User: The target is a DUF2769 domain-containing protein from Methanobacterium, possibly just one domain of it.

Target sequence: MGKVDLNRENINKCLCATCPVQVDSKCSKDKLELLNQKLEKEGDVRDIFKDEELPLVYCAFGVAECGDLSSTELCKCTQCPVWLENNLANNEPIEYFCVEGVPK

Starting minibinder: MTLEELQQLLQQNKGASDTVTAEIQRQIQDVYFEERATSKGATAAERARYKALRKRLRARKKKKLQ

In silico complex, binder last:
Amino acid sequence: MGKVDLNRENINKCLCATCPVQVDSKCSKDKLELLNQKLEKEGDVRDIFKDEELPLVYCAFGVAECGDLSSTELCKCTQCPVWLENNLANNEPIEYFCVEGVPK
Amino acid sequence: MTLEELQQLLQQNKGASDTVTAEIQRQIQDVYFEERATSKGATAAERARYKALRKRLRARKKKKLQ
């Protein structure tokens, strides 16, 4: 029952790479580097990546695999174009998707 | 205001200044953190976390206005 599509448009719009929850996570930084390398290839994101390889757009697929996130920092999800375009304020949770899971 | 009403307000102000949109976004978080901090369905630890997050959010606004 996904509210958000996992695609290149949403990856490009997503603010997770600069989010205070993510920015100090080595796990997230490593996955972001791999993401940037693989996105140079053409193709559907779902054909290129497994969910656990993605360090962003958690609103599309769920809780981060990384265990070193800073869930006491302020989240940027409510500032994100993906959040606004998909009306995620109407759901629960409305942010911290990387910690709490997909909006329902 | 509800979270839905605040999101609608943000949409209506699309293209407005960064200051206006940032304040609406801040209000969204403030309302949500309060709802989570007082939710009977949440654990005491979750309520405490959201209470602390709301305090952190309000401290950020005070610093930004200086």

Model: All structures and binding effects discussed here are computed predictions, not laboratory measurements.

User: Is changing the binder with L3E, I28R, F33W and L57A a gain or a loss?

Model: A large predicted loss against the parent, meaning the best design so far. In the parent, L3 rests on target I94, I28 on target T78 and W83, and F33 and L57 on target L74. No reliable pose emerges, so the cause is uncertain, but adding charges at greasy contacts probably costs packing.

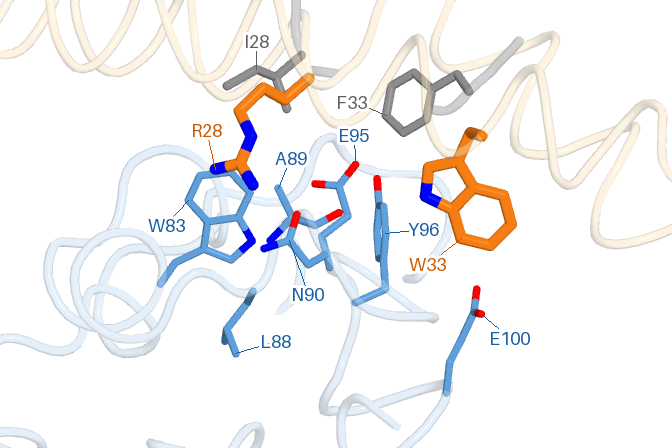
F33W and I28R on the parent's pose near target W83, E95 and Y96, with old side chains gray, new ones orange and target residues blue. The close-ups each come from a single predicted structure, whose polar contacts are dashed; the text counts only contacts that most of the models share.

User: With Q7L, R36K and G41T, would the binder hold on more firmly?

Model: No, about as firmly in the prediction, so the parent stays. In helix 1, L7 keeps touching target A89 but loses glutamine's hydrogen bonds. K36 only grazes target E92, where arginine forms salt bridges to E92 and E100. Loop position 41 has no lasting contact either way. The lost polar contacts seem dispensable here.

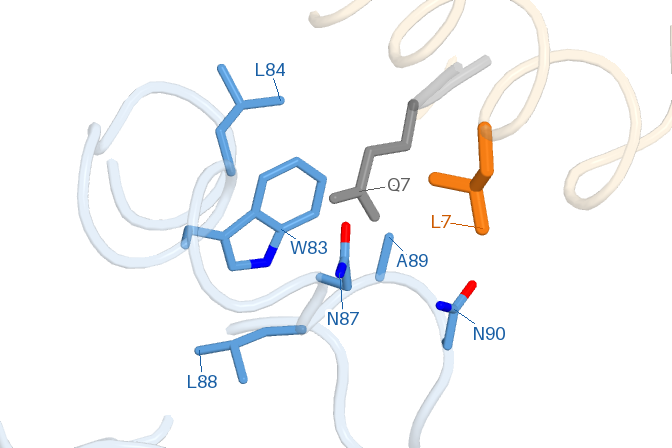
Q7L near target W83, N87 and A89.

User: Do Q7T, F33K, Y50R and L57Y help or hurt?

Model: They are predicted to hurt badly, leaving the binder's placement uncertain. The parent's F33 lies against target L74, E95 and Y96, and its Y50 hydrogen-bonds to target E100. Replacing both rings with flexible, charged chains may undo that fit, though Q7T and L57Y could contribute.

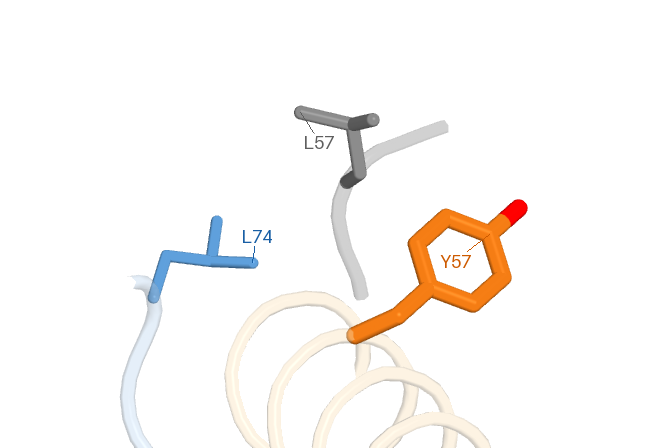
L57Y on the parent's pose beside target L74.

User: Do L10R, R56Y and L57K reduce binding?

Model: Yes, sharply, in the prediction, and no dependable complex forms. The parent's L10 and L57 cover target L84 and L74, where charges are probably unwelcome. Tyrosine also cannot reproduce R56's salt bridge to target E73.

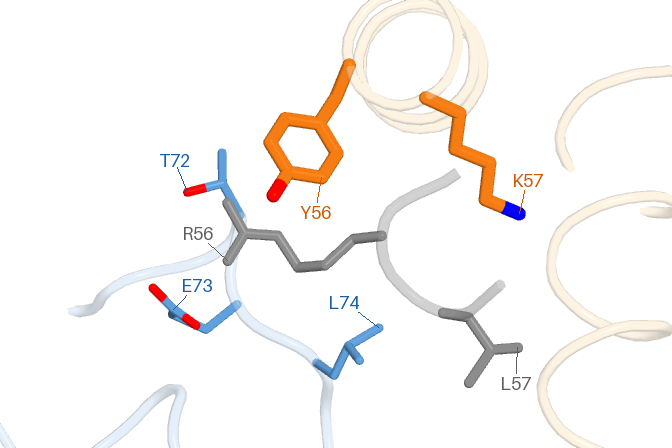
R56Y and L57K on the parent's pose near target T72, E73 and L74.

User: What is the expected effect of F33I, L53I and R56K?

Model: They are expected to enhance binding, and this design becomes the parent. In helix 3, I53 keeps leucine's contacts with target T72 and Y96, while K56 preserves the salt bridge to target E73. In helix 2, I33 touches the target much less than phenylalanine does, yet binder Y50 now packs against target Y96 and binder A52 against target T72. Helix 3 may sit more snugly, but no single change can take the credit.

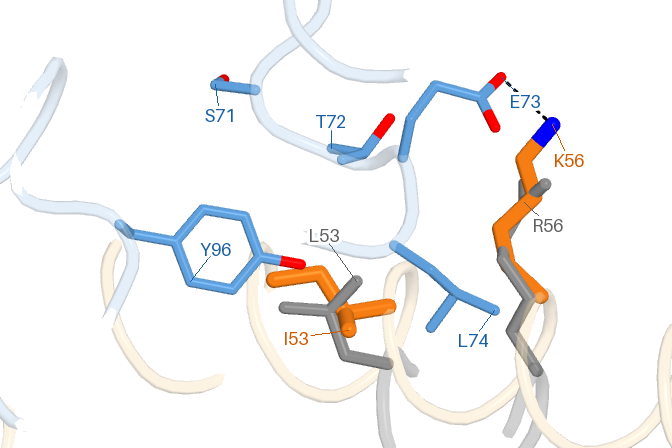
L53I and R56K near target T72, E73, L74 and Y96.

User: Do Q7L, R36K, I53L and L57R make the binder stickier?

Model: No, it is modelled as less sticky. L53 moves from target T72 and Y96 to L74, R57 loses hold of target L74, and binder Y50 loses target Y96 and E100. Since Q7L and R36K are tolerated in an earlier design, the helix 3 changes are the likelier cause.

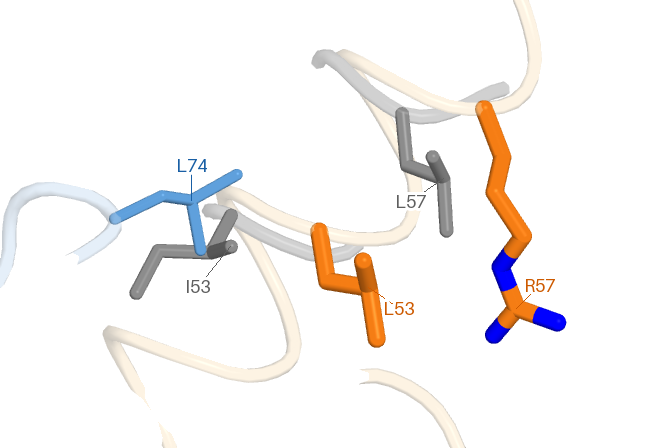
I53L and L57R beside target L74, with the parent laid onto the new pose.

User: Are Q25E, I33L and R60Y a gain or a loss?

Model: Seemingly a heavy loss, with no trustworthy pose predicted. The parent's Q25 hydrogen-bonds to the backbone of target T78 and lies against W83. Glutamate lacks the amide's donor group and brings a charge near that ring, which may matter. The other changes alter contacts with target L74.

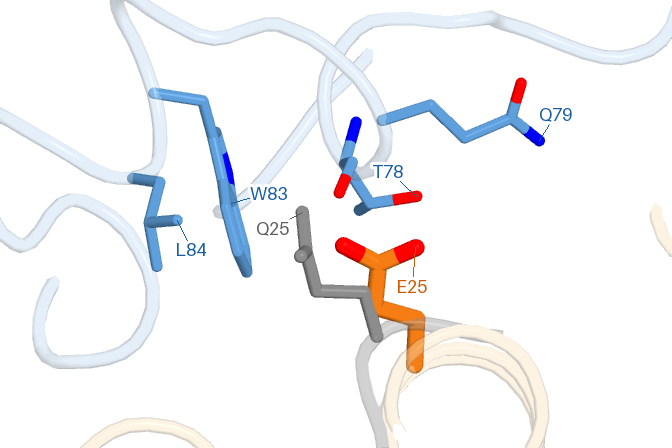
Q25E on the parent's pose near target T78, W83 and L84.

User: Would L10Q, I33V, I53T and K56R give a firmer hold?

Model: No, a far weaker one is predicted. Q10 keeps target L84 but loses W83, and V33 merely brushes target E95. T53 leaves target T72 and Y96 for L74, and R56 makes no salt bridge to target E73. Polar side chains at 10 and 53 probably cover their patches poorly.

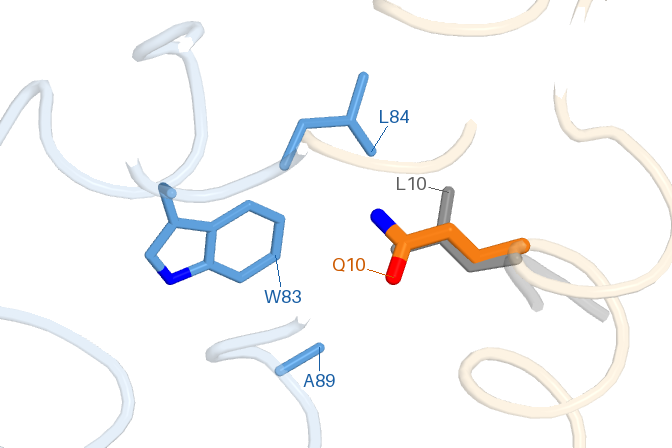
L10Q near target W83, L84 and A89.

User: Do K14L, Y50E and L57I help or hurt?

Model: They hurt greatly in the prediction, and the pose is unresolved. Leucine cannot make the hydrogen bonds from loop residue K14 to target N87 and the L84 backbone. Y50E puts an acid where tyrosine bonds to target E100, so repulsion is plausible. The part played by L57I is unclear.

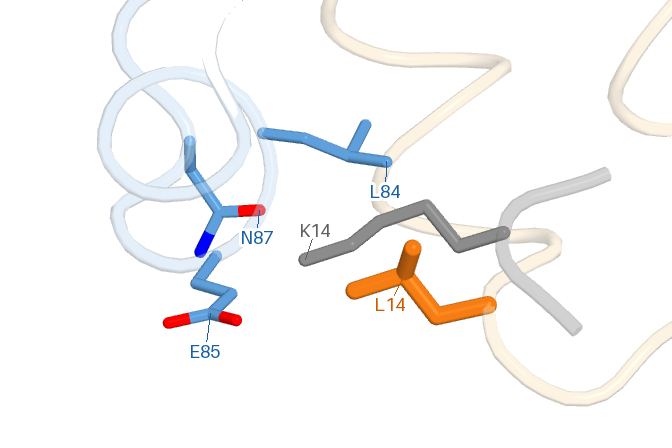
K14L on the parent's pose near target L84, E85 and N87.

User: Do L10F, A52V and L57V reduce binding?

Model: Yes, predicted binding falls. F10 keeps target W83 and L84 and adds A89, but binder Q7 stops packing on A89 and binder K14 loses its backbone hydrogen bond. The larger ring may crowd its neighbours. V52 and V57 still touch target T72 and L74, respectively.

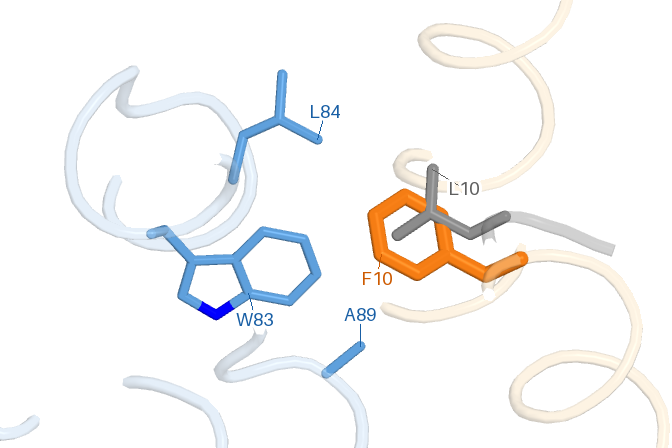
L10F near target W83, L84 and A89.

User: What should I expect from L10K, R49N, K56F and R60V?

Model: Greatly diminished predicted binding, without a credible pose. The parent's R49 and K56 form salt bridges with target E100 and E73, which neutral replacements cannot do. L10K also brings a charge to the hydrophobic patch at target W83 and L84. Any of these could be responsible.

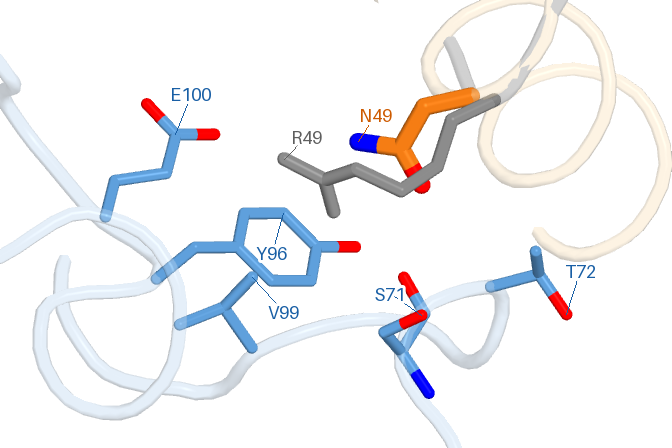
R49N on the parent's pose near target S71, Y96 and E100.

User: Do Q7I, R36K, E46R and R60Q make it stickier?

Model: Yes, it is predicted to be stickier, and this becomes the parent. In helix 3, E46 sits close to the like-charged target E100, whereas R46 forms salt bridges with target E92 and E100. That reversal is the most plausible reason, though it is not tested alone. K36 keeps the bridge to target E92, while I7 and Q60 still touch target A89 and L74, respectively. Binder Y50 moves its hydrogen bond from target E100 to E95.

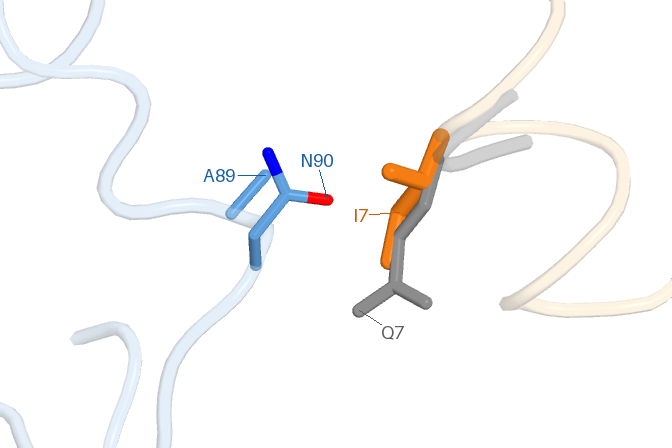
Q7I near target A89 and N90.

User: Are I7M, Y32I, Y50A and K56N a gain or a loss?

Model: A large predicted loss, with no convincing placement. The parent's Y32 hydrogen-bonds to target E92 and packs along E92, I94 and E95, while its Y50 bonds to target E95 and rests on Y96. Removing both tyrosines probably sacrifices packing and polar contacts together. N56 also lacks the charge to pair with target E73.

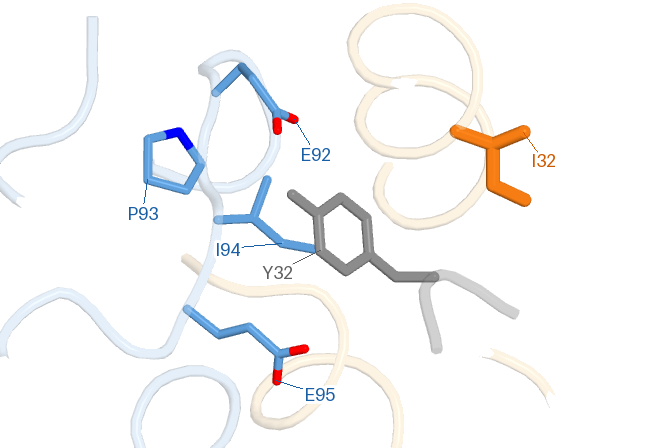
Y32I on the parent's pose near target E92, I94 and E95.

User: Would the binder hold more firmly with A16S, Q27R and L57F?

Model: No, less firmly, as modelled. Positions 16 and 27 make no stable target contact before or after, and F57 still lies on target L74. Binder Y50 stops packing against target E95, but the contacts do not clearly explain the drop.

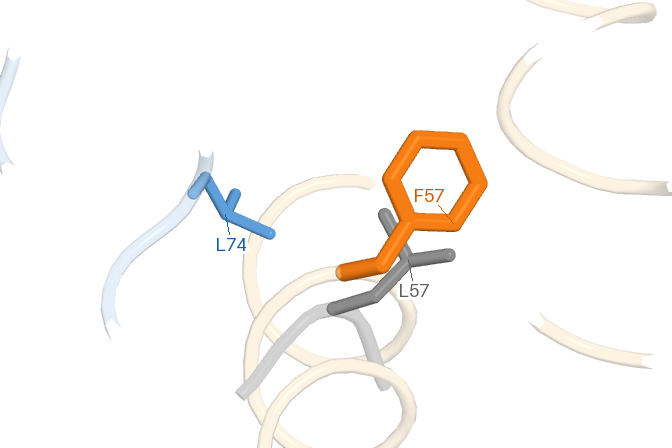
L57F beside target L74.

User: Do I7F, Q29H, Y32H and K36S help or hurt?

Model: They are predicted to hurt severely, and no reliable complex emerges. In helix 2, the parent's Q29 hydrogen-bonds to target E95 and the C75 backbone, while its Y32 and K36 engage target E92. Histidines and a short serine probably cannot reproduce that network.

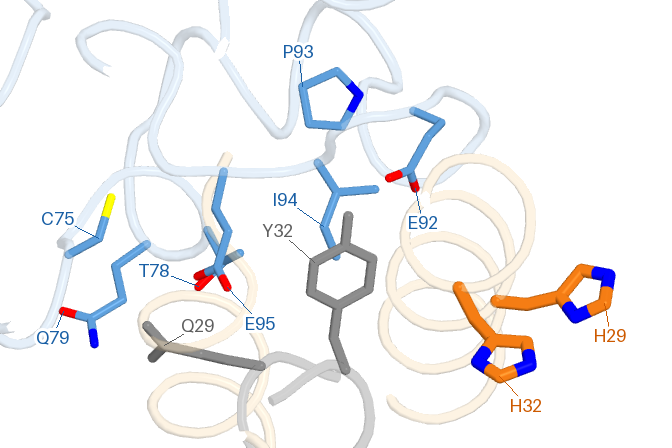
Y32H and Q29H on the parent's pose near target C75, E92 and E95.

User: Do E4K, K14L, Q27R and I53L reduce binding?

Model: Yes, a reduction is predicted. L14 still touches target L84 but loses lysine's hydrogen bonds. L53 trades target T72 for L74, while binder L57 loses target L74 and binder R49 loses its bond to target S71. Isoleucine's branching may position helix 3 better. Positions 4 and 27 make no lasting contact.

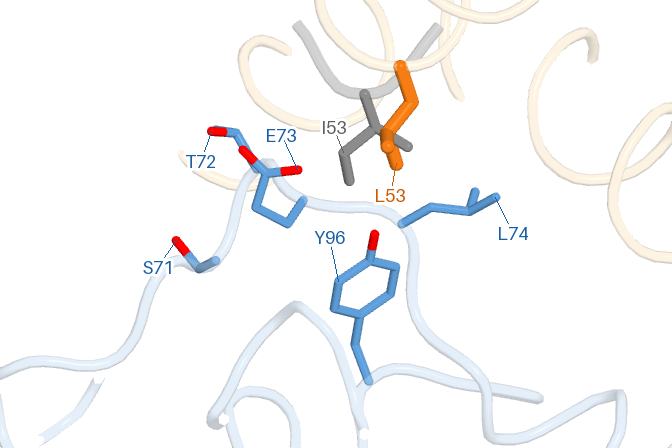
I53L near target T72, L74 and Y96.

User: What is the expected effect of I7V, Q25M, R26F and Y50R?

Model: Binding is expected to diminish greatly, and the pose is uncertain. Methionine cannot make Q25's hydrogen bond to the target T78 backbone. Arginine might suit the nearby acids, but it lacks the ring that Y50 lays against target E95 and Y96. The other changes affect smaller contacts, at target A89 and Q79.

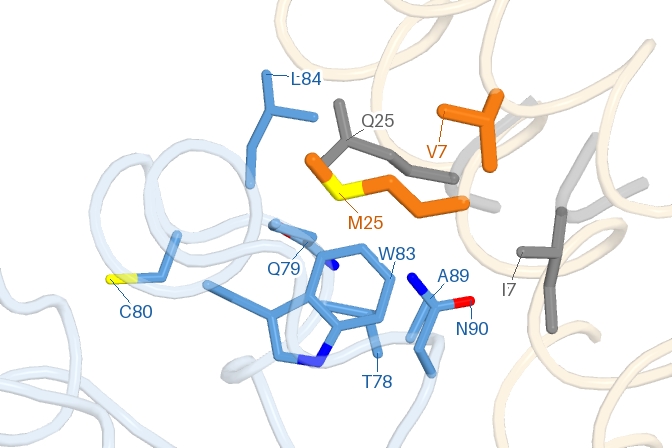
Q25M and I7V near target T78, W83, L84 and A89.

User: Do Q11R, R49E and Q60I make it stickier?

Model: No, far less sticky in the prediction, with no dependable pose. The parent's R49 bonds to the target S71 backbone and pairs with E100, so glutamate would likely turn attraction into repulsion. Disturbing Q11's hydrogen bond to target N90, or Q60's contact with target L74, may add to this.

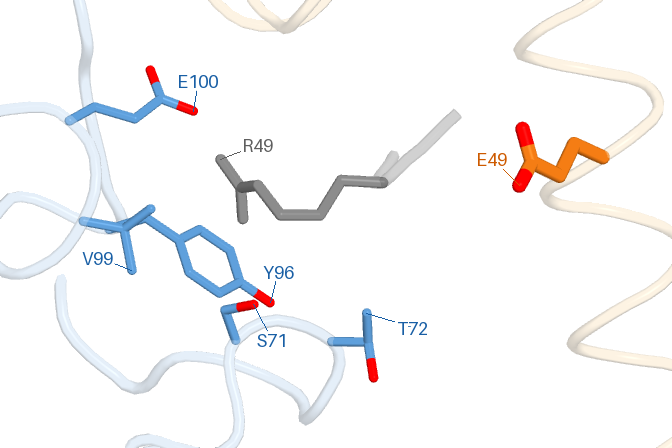
R49E on the parent's pose near target S71 and E100.

User: Are I33H, R46M and L57I a gain or a loss?

Model: Seemingly a large loss in predicted binding. H33 gains a hydrogen bond to target E95, and I57 keeps target L74. However, M46 loses arginine's salt bridges to target E92 and E100, and binder I28, Q29 and Y32 each shed some packing. This fits a role for the charge at 46, though H33 may also disturb helix 2.

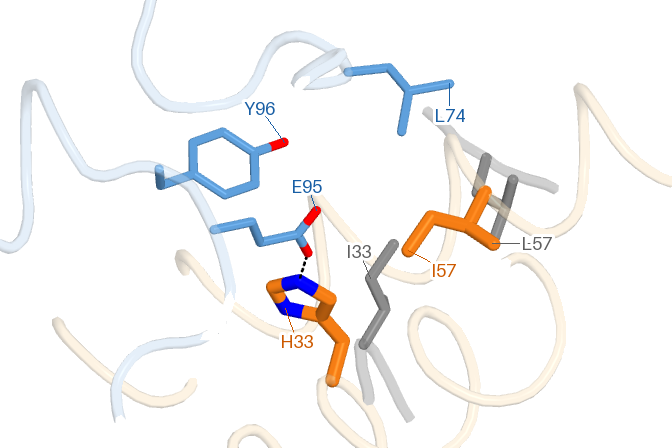
I33H and L57I near target L74, E95 and Y96.

User: Which design is best overall, and what does this target want?

Model: The best carries F33I, L53I and R56K together with Q7I, R36K, E46R and R60Q. It is predicted to bind far better than the start, with a confidently modelled interface.

Its sequence is: MTLEELIQLLQQNKGASDTVTAEIQRQIQDVYIEEKATSKGATAARRARYKAIRKKLRAQKKKKLQ

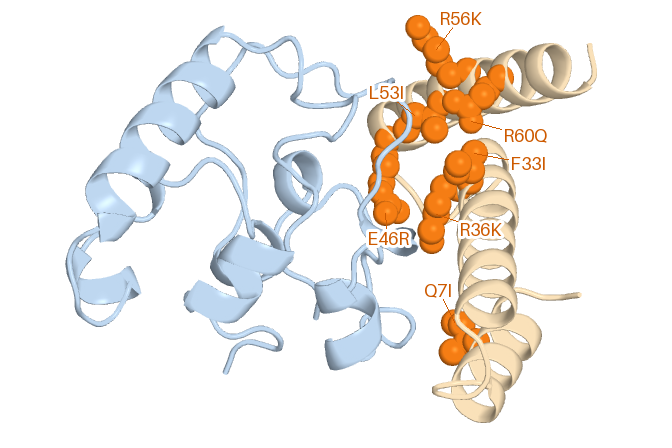
The final complex, with the target pale blue, the binder pale orange and side chains that differ from the start as orange spheres.

Because the changes come in groups, individual preferences are inferences. The predictions favor positive binder residues facing the target's acids: R46 and K36 at E92, R46 and R49 at E100, and K56 at E73. They favor tyrosines at binder positions 32 and 50, which combine packing and hydrogen bonding along target E92 to Y96.

They also favor medium-sized hydrophobic side chains: binder L10 and I28 at the target's W83 and L84 patch, I53 on target T72 and Y96, and L57 on target L74. Binder K14, Q25 and Q29 supply hydrogen bonds to the target's backbone. Binder positions 7, 33 and 60 tolerate some substitution.

The predictions argue against acids at binder positions 46, 49 and 50, polar or charged residues at 10 and 57, extra bulk on those leucines, and removing either interface tyrosine.